Engineer: The binder covers a stretch of helices and loops on a nucleoside-triphosphatase from Intestinimonas. What is that surface like?

Analyst: It is rich in alanine, glycine and proline, with scattered leucines and arginines. The structures and binding outcomes here are all computed, not measured.

Engineer: The target sequence is: MGKSTALDRTVELLGVWPGGFRTGFAPDRTRLCLWPAWERPDWSEACTVARLADGRLTGDPAAFDRLGPAILRESLSWARLLVLDELGWLEAGAPAFQGAVRAFLAGPVPVLGVVKPPHERRGTWLEGLVDTPGGTLVEVDLDNRSNLPAFLATRLRAALGPGEITGELGNEP

The starting design, an 83-residue minibinder, is: NLKEFYKNKEKILEDFLENFKDSFKKLRKEFNKTLKKLKKKGASKEIIEDFEELPGGLQKLAPKFKQYYKKELKKVKKKLKKQ

Modelled complex:
Amino acid sequence: MGKSTALDRTVELLGVWPGGFRTGFAPDRTRLCLWPAWERPDWSEACTVARLADGRLTGDPAAFDRLGPAILRESLSWARLLVLDELGWLEAGAPAFQGAVRAFLAGPVPVLGVVKPPHERRGTWLEGLVDTPGGTLVEVDLDNRSNLPAFLATRLRAALGPGEITGELGNEP
Amino acid sequence: NLKEFYKNKEKILEDFLENFKDSFKKLRKEFNKTLKKLKKKGASKEIIEDFEELPGGLQKLAPKFKQYYKKELKKVKKKLKKQ
Repeated sequence: MGKSTALDRTVELLGVWPGGFRTGFAPDRTRLCLWPAWERPDWSEACTVARLADGRLTGDPAAFDRLGPAILRESLSWARLLVLDELGWLEAGAPAFQGAVRAFLAGPVPVLGVVKPPHERRGTWLEGLVDTPGGTLVEVDLDNRSNLPAFLATRLRAALGPGEITGELGNEP
Repeated sequence: NLKEFYKNKEKILEDFLENFKDSFKKLRKEFNKTLKKLKKKGASKEIIEDFEELPGGLQKLAPKFKQYYKKELKKVKKKLKKQ
């Protein structure tokens, strides 16, 4: 089970609609897309944040700055949990994206995020990010993969904000 | 063990509550710096508008979450006393 699969299972066990965003490669495998976590994947050009060309993946800072803040702003009206999957170095030149992420990590909404390992974070905009109050980050490894979703769900239930648990909220995008 | 579980939960809740005020002060400062940078660089109106809404929106949510954390902390402290 990879990081995104563990995250998906955790959200399923919590039974809430997450705010925030997901990323993934489009079926053509040349474009990395970013879309609202409460929606199905969106492989459109409008959701493209990076392109693979000549074996190199190059981020688009303007796309990150356009999509990230918009999606996070939308989350403000209803999200009890924020998903950030995945945070990496592609966003290095996107100040609005970075600022929006930092704002939510400092805010009251619990955050379940996927980030690069510590040694890949040093010297990047990610350095110090996981020390922000309000976030929950767990490194996935072979020893904890199968148990991680249940463990995270248990901890996050304690931190979920006011409101009703799964199904009783009834609010879907 | 059960005592250790509740002590961990207590610590998490106390950390959330203790840093609530400082987090928002630091957030506003850094946010304003970033906003000035975006305007200087000529970021689109759309990006600036979405970005500007975040601190106020998060601030509106804070009382509800803070009240919830205080309530949960009280429950945890009560359970630890029954040790």

Every swap is in the binder, and each candidate is compared with the parent sequence, the best so far. Take L38M+F51L+K64Q. In helix 1, L38 rests on the target's P95 and A96. In helix 2, F51 covers target A96 and G99, and K64 grazes P162. Is this predicted to be the better binder?

Analyst: No, predicted far worse, with no reliable placement on the target. Losing a ring that covers small residues may hurt, but the three swaps cannot be separated.

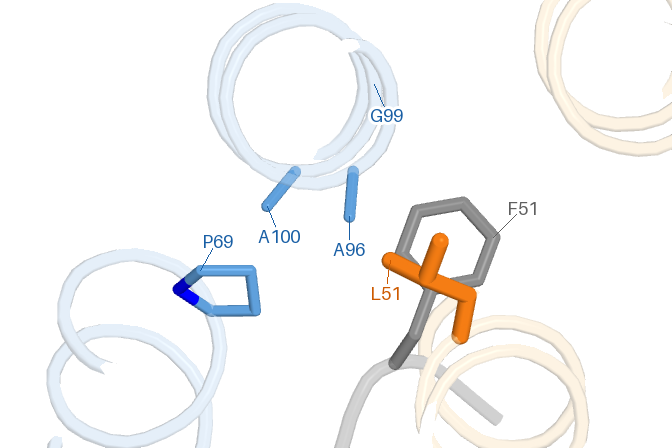
F51L near target A96 and G99, with the old side chain gray, the new one orange and target residues blue. Only one of the repeated predictions is pictured each time, with dashes for its possible hydrogen bonds; only those that persist from model to model count as bonds in the text.

Engineer: L27 touches the target's A103, and L61 its L76. What does L27I+L61W do to affinity?

Analyst: It lowers predicted affinity sharply. I27 adds target A106 and W61 adds A79 and V109, while the binder's L58 leaves P108. The bulky tryptophan may disturb neighboring packing.

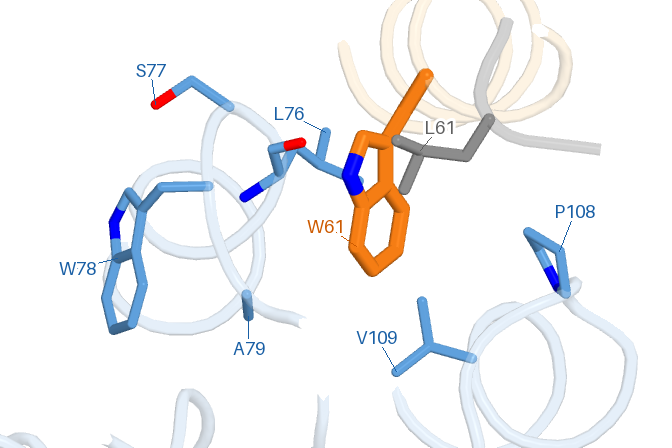
L61W near target L76, A79 and V109.

Engineer: S23 meets the target's A106. D50 lies against its P69 and A70 and forms a salt bridge with R73, which E53 also touches. Would you expect S23I+D50L+E53I to help engagement?

Analyst: No, it should hinder it badly, and no dependable pose emerges. Removing both acids probably leaves that arginine's charge unbalanced.

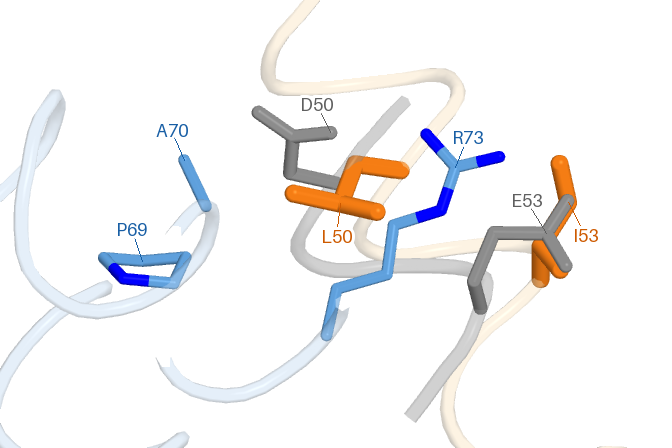
D50L and E53I, overlaid on the parent pose, near target P69, A70 and R73.

Engineer: I47 contacts the target's D65 and R66, and F65 spans its P108, V109, P110, G161 and P162. Is binding enhanced by I47T+F65K?

Analyst: No, predicted essentially unaltered, so the parent sequence stays. T47 retains target D65. K65 retains P108 and hydrogen-bonds to the A159 backbone, perhaps offsetting the lost packing.

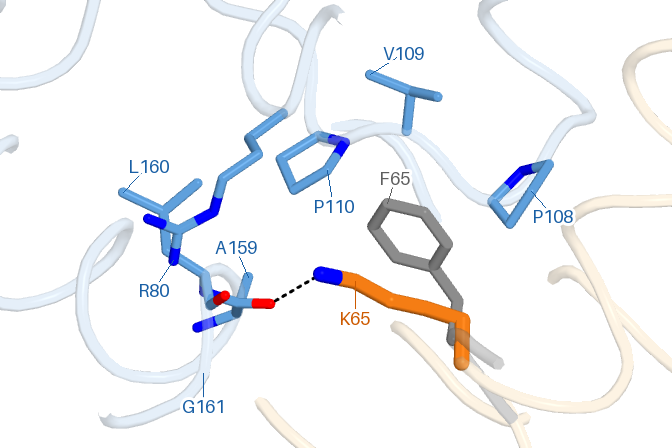
F65K near target P108 and A159.

Engineer: Consider L27I+E30I+F65Y. L27 sits on the target's A103, E30 has no lasting contact, and F65 covers the target loops around P108 and P162. Is this the better binder?

Analyst: Yes, predicted better, and all three swaps carry forward. I27 shifts to target A106, I30 packs against G99, R102 and A103, and Y65 keeps most of the old ring's contacts. The binder's K41 also gains a hydrogen bond to the target's G93 backbone. Covering that helix face with isoleucine plausibly helps, though no swap is isolated.

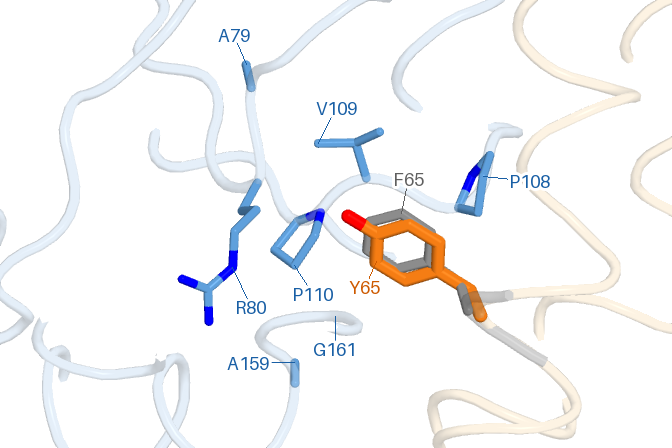
F65Y near target P108, V109 and G161.

Engineer: L13 brushes the target's A158, and Y65 covers its P108, V109, G161 and P162. What does L13F+Y65L do to affinity?

Analyst: Predicted affinity drops steeply, and the binder finds no convincing position. Leucine may cover those loops less well, or phenylalanine may crowd position 13.

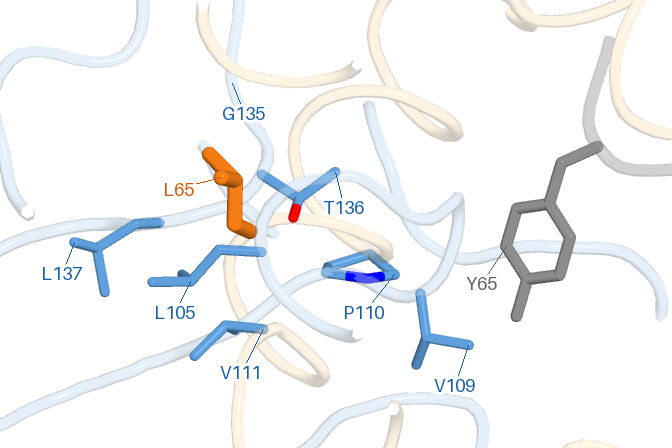
Y65L, overlaid on the parent pose, near target V109 and P110.

Engineer: With the same parent contacts, should L13F+Y65H help?

Analyst: No, it should hinder engagement severely. F13 packs on target A158, while H65 keeps only P108 and P162. Both candidates share L13F, and lysine was tolerated at 65 earlier, so position 65 need not be the cause.

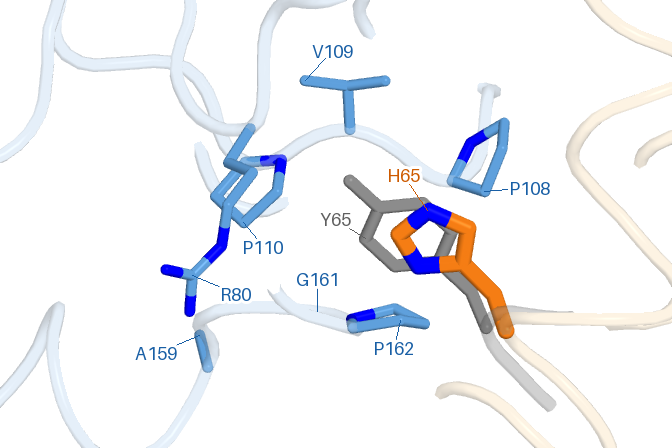
Y65H near target P108 and P162.

Engineer: D50 touches the target's P69 and A70 and pairs with R73. L58 nestles among its L76, A103, F104 and P108. Does D50E+L58M enhance binding?

Analyst: No, it is predicted to be greatly diminished. E50 keeps the salt bridge but loses target P69, M58 loses P108, and the binder's S23 loses a hydrogen bond to the A106 backbone. Side-chain shape seems to matter even when the chemistry is conserved.

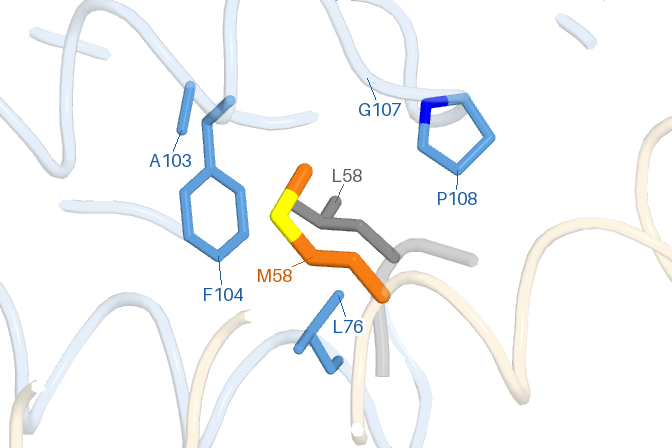
L58M near target L76, F104 and P108.

Engineer: I12 lies on the target's R155 and A158, and L13 skims A158. N19 touches target G134 and hydrogen-bonds to the G107 backbone. Is I12T+L13S+N19S the better binder?

Analyst: No, predicted much worse, without a trustworthy pose. Small polar replacements may weaken both helix 1 and its grip on the target.

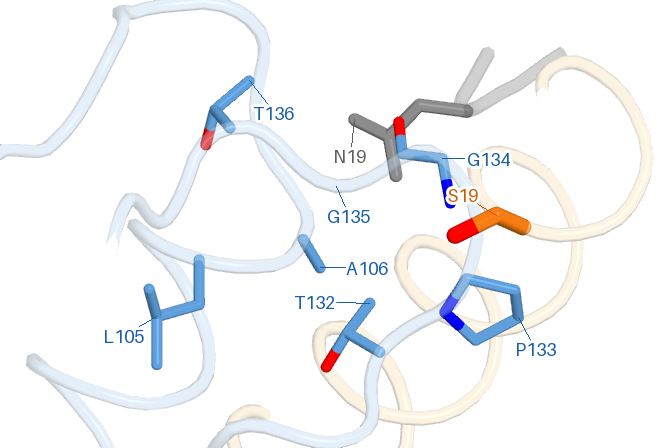
N19S, overlaid on the parent pose, near target P133, G134 and G135.

Engineer: K9 grazes the target's A158, K37 rests on its P95, and Y69 packs on A159 and hydrogen-bonds to that residue's backbone. What does K9Y+K37M+Y69L do to affinity?

Analyst: It cuts predicted affinity heavily, leaving the placement uncertain. Leucine lacks tyrosine's hydrogen-bonding hydroxyl, which is one possible cause.

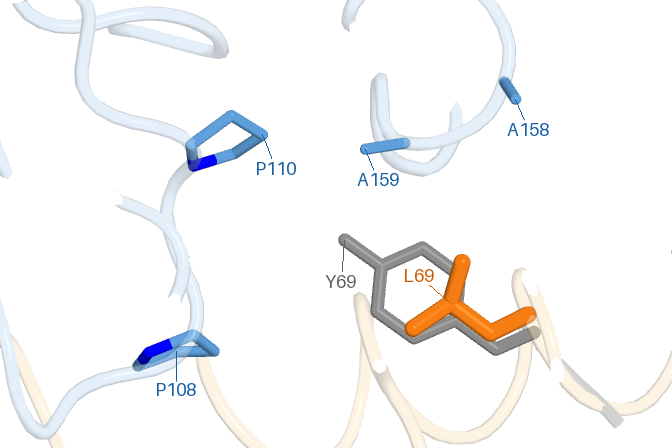
Y69L, overlaid on the parent pose, near target A158 and A159.

Engineer: I30 covers the target's G99, R102 and A103, E53 pairs with its R73, and L58 occupies the patch around target F104. Would you expect I30R+E53K+L58I to help?

Analyst: No, it should be a major hindrance, and no credible pose appears. New positive charges beside target R102 and R73 probably repel them.

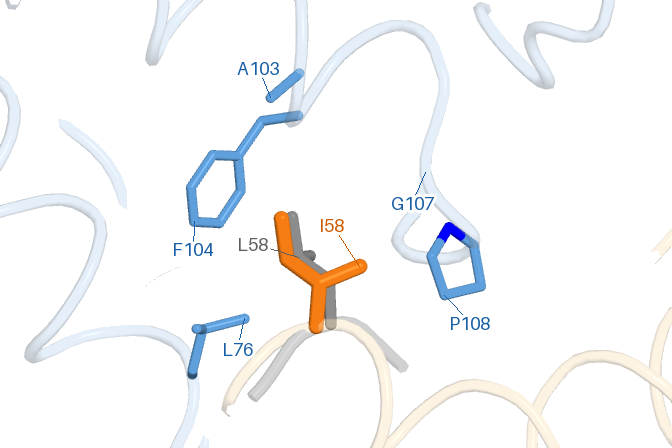
L58I near target L76, A103 and F104.

Engineer: I27 meets the target's A106 and I30 its G99, R102 and A103. Y68 lies on target G161 and P162, hydrogen-bonding to the L160 backbone. Is binding enhanced by I27L+I30S+Y68L?

Analyst: No, predicted far weaker, with no well-defined complex. Leucine at 27 served in the starting design, so suspicion falls more on the lost bulk at 30 and hydroxyl at 68.

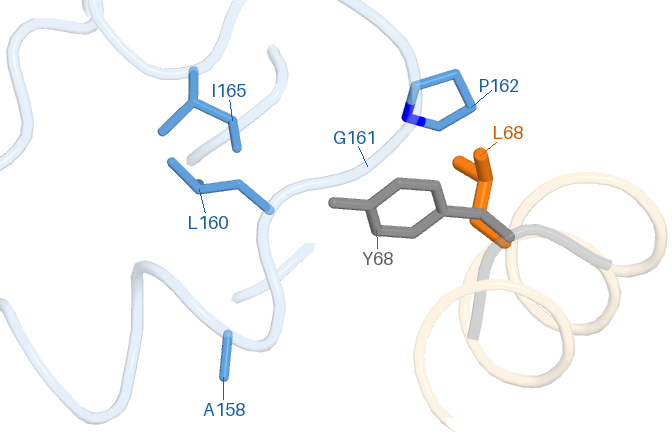
Y68L, overlaid on the parent pose, near target L160, G161 and P162.

Engineer: I27 packs against the target's A106, and E53 forms a salt bridge with its R73. Is I27V+E53Q the better binder?

Analyst: No, predicted worse. V27 still reaches target A106, though the binder's K26 no longer does. Q53 hydrogen-bonds to R73, which may be a poorer substitute for the charge pair.

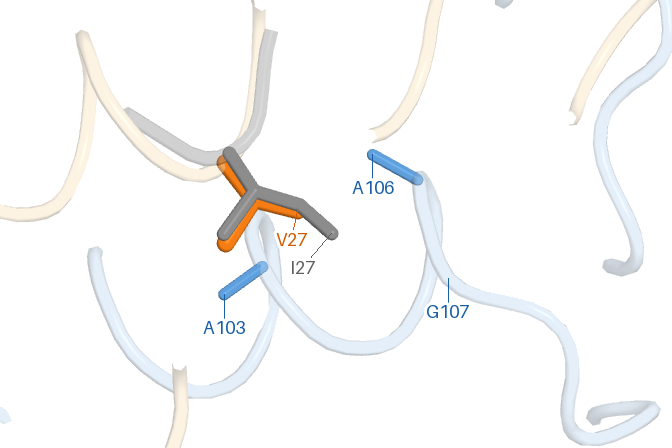
I27V near target A103 and A106.

Engineer: N8 makes no persistent contact, and F16 touches the target's T136 and A159. What does N8L+F16Y do to affinity?

Analyst: It raises predicted affinity, and this becomes the parent sequence. L8 only brushes target T154 and R155, while Y16 adds P110. The binder's L61 gains target I165 and T166, and K64 gains I165. That wider packing may explain the gain, but neither swap can be credited alone.

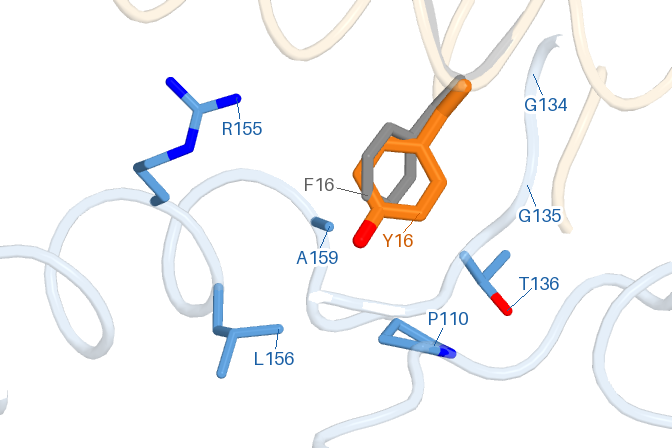
F16Y near target P110, T136 and A159.

Engineer: K26 leans on the target's A106, and L61 on its I165 and T166. Should K26I+L61N help engagement?

Analyst: No, it should hinder it greatly. I26 only skims target A106 and P133. N61 meets L76 instead of its former partners, and the binder's K64 loses I165. A polar amide probably suits this greasy spot poorly.

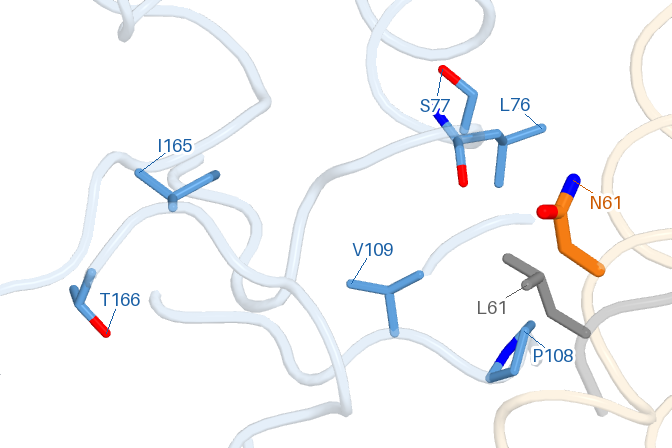
L61N near target L76, I165 and T166.

Engineer: E18 has no stable contact, and N19 touches the target's G135. Does E18Y+N19P enhance binding?

Analyst: No, predicted binding falls a long way. Y18 finds no steady partner, P19 shifts to target G134 and T136, and the binder's L61 and K64 both lose I165. Proline may distort helix 1 and unsettle the fit.

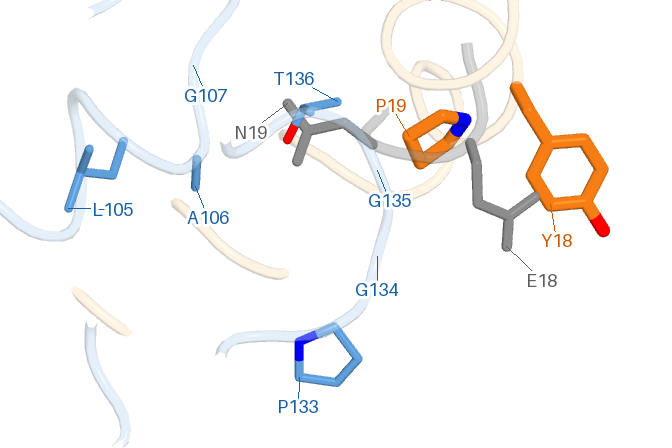
E18Y and N19P near target G134, G135 and T136.

Engineer: Which design comes out best overall?

Analyst: The one carrying N8L+F16Y+L27I+E30I+F65Y, predicted to bind far better than the start, with a confidently modelled interface. Its sequence is: NLKEFYKLKEKILEDYLENFKDSFKKIRKIFNKTLKKLKKKGASKEIIEDFEELPGGLQKLAPKYKQYYKKELKKVKKKLKKQ

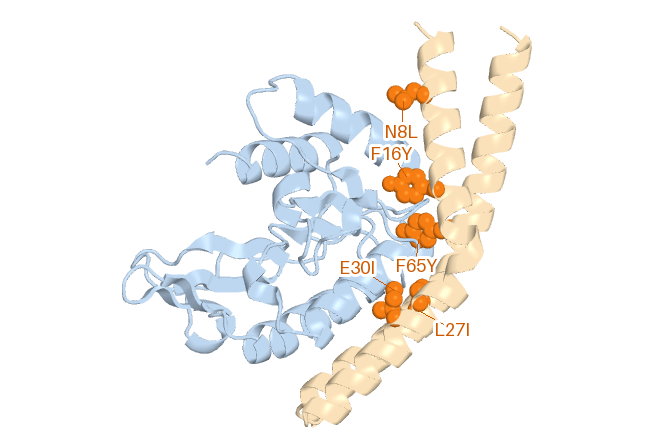
The final complex, target pale blue and binder pale orange, with side chains that differ from the start as orange spheres.

Engineer: What does this target want from a binder?

Analyst: The predictions favor nonpolar side chains over its helices: the binder's I27, I30, L38, F51, L54 and L58 along the target's P95 to A106, with L61 against I165. They favor tyrosines at binder positions 16, 65, 68 and 69, around the target's P108, P110 and A159 to I165, although 65 shows some latitude. Acids at binder positions 50 and 53 suit the target's R73.

Since the swaps come in groups, the cautions are inferences. The predictions argue against positive charge facing the target's arginines, small polar residues at binder positions 12, 13 or 30, phenylalanine at 13, proline at 19, reshaping L58, tryptophan or asparagine at 61, and losing the tyrosines at 68 and 69.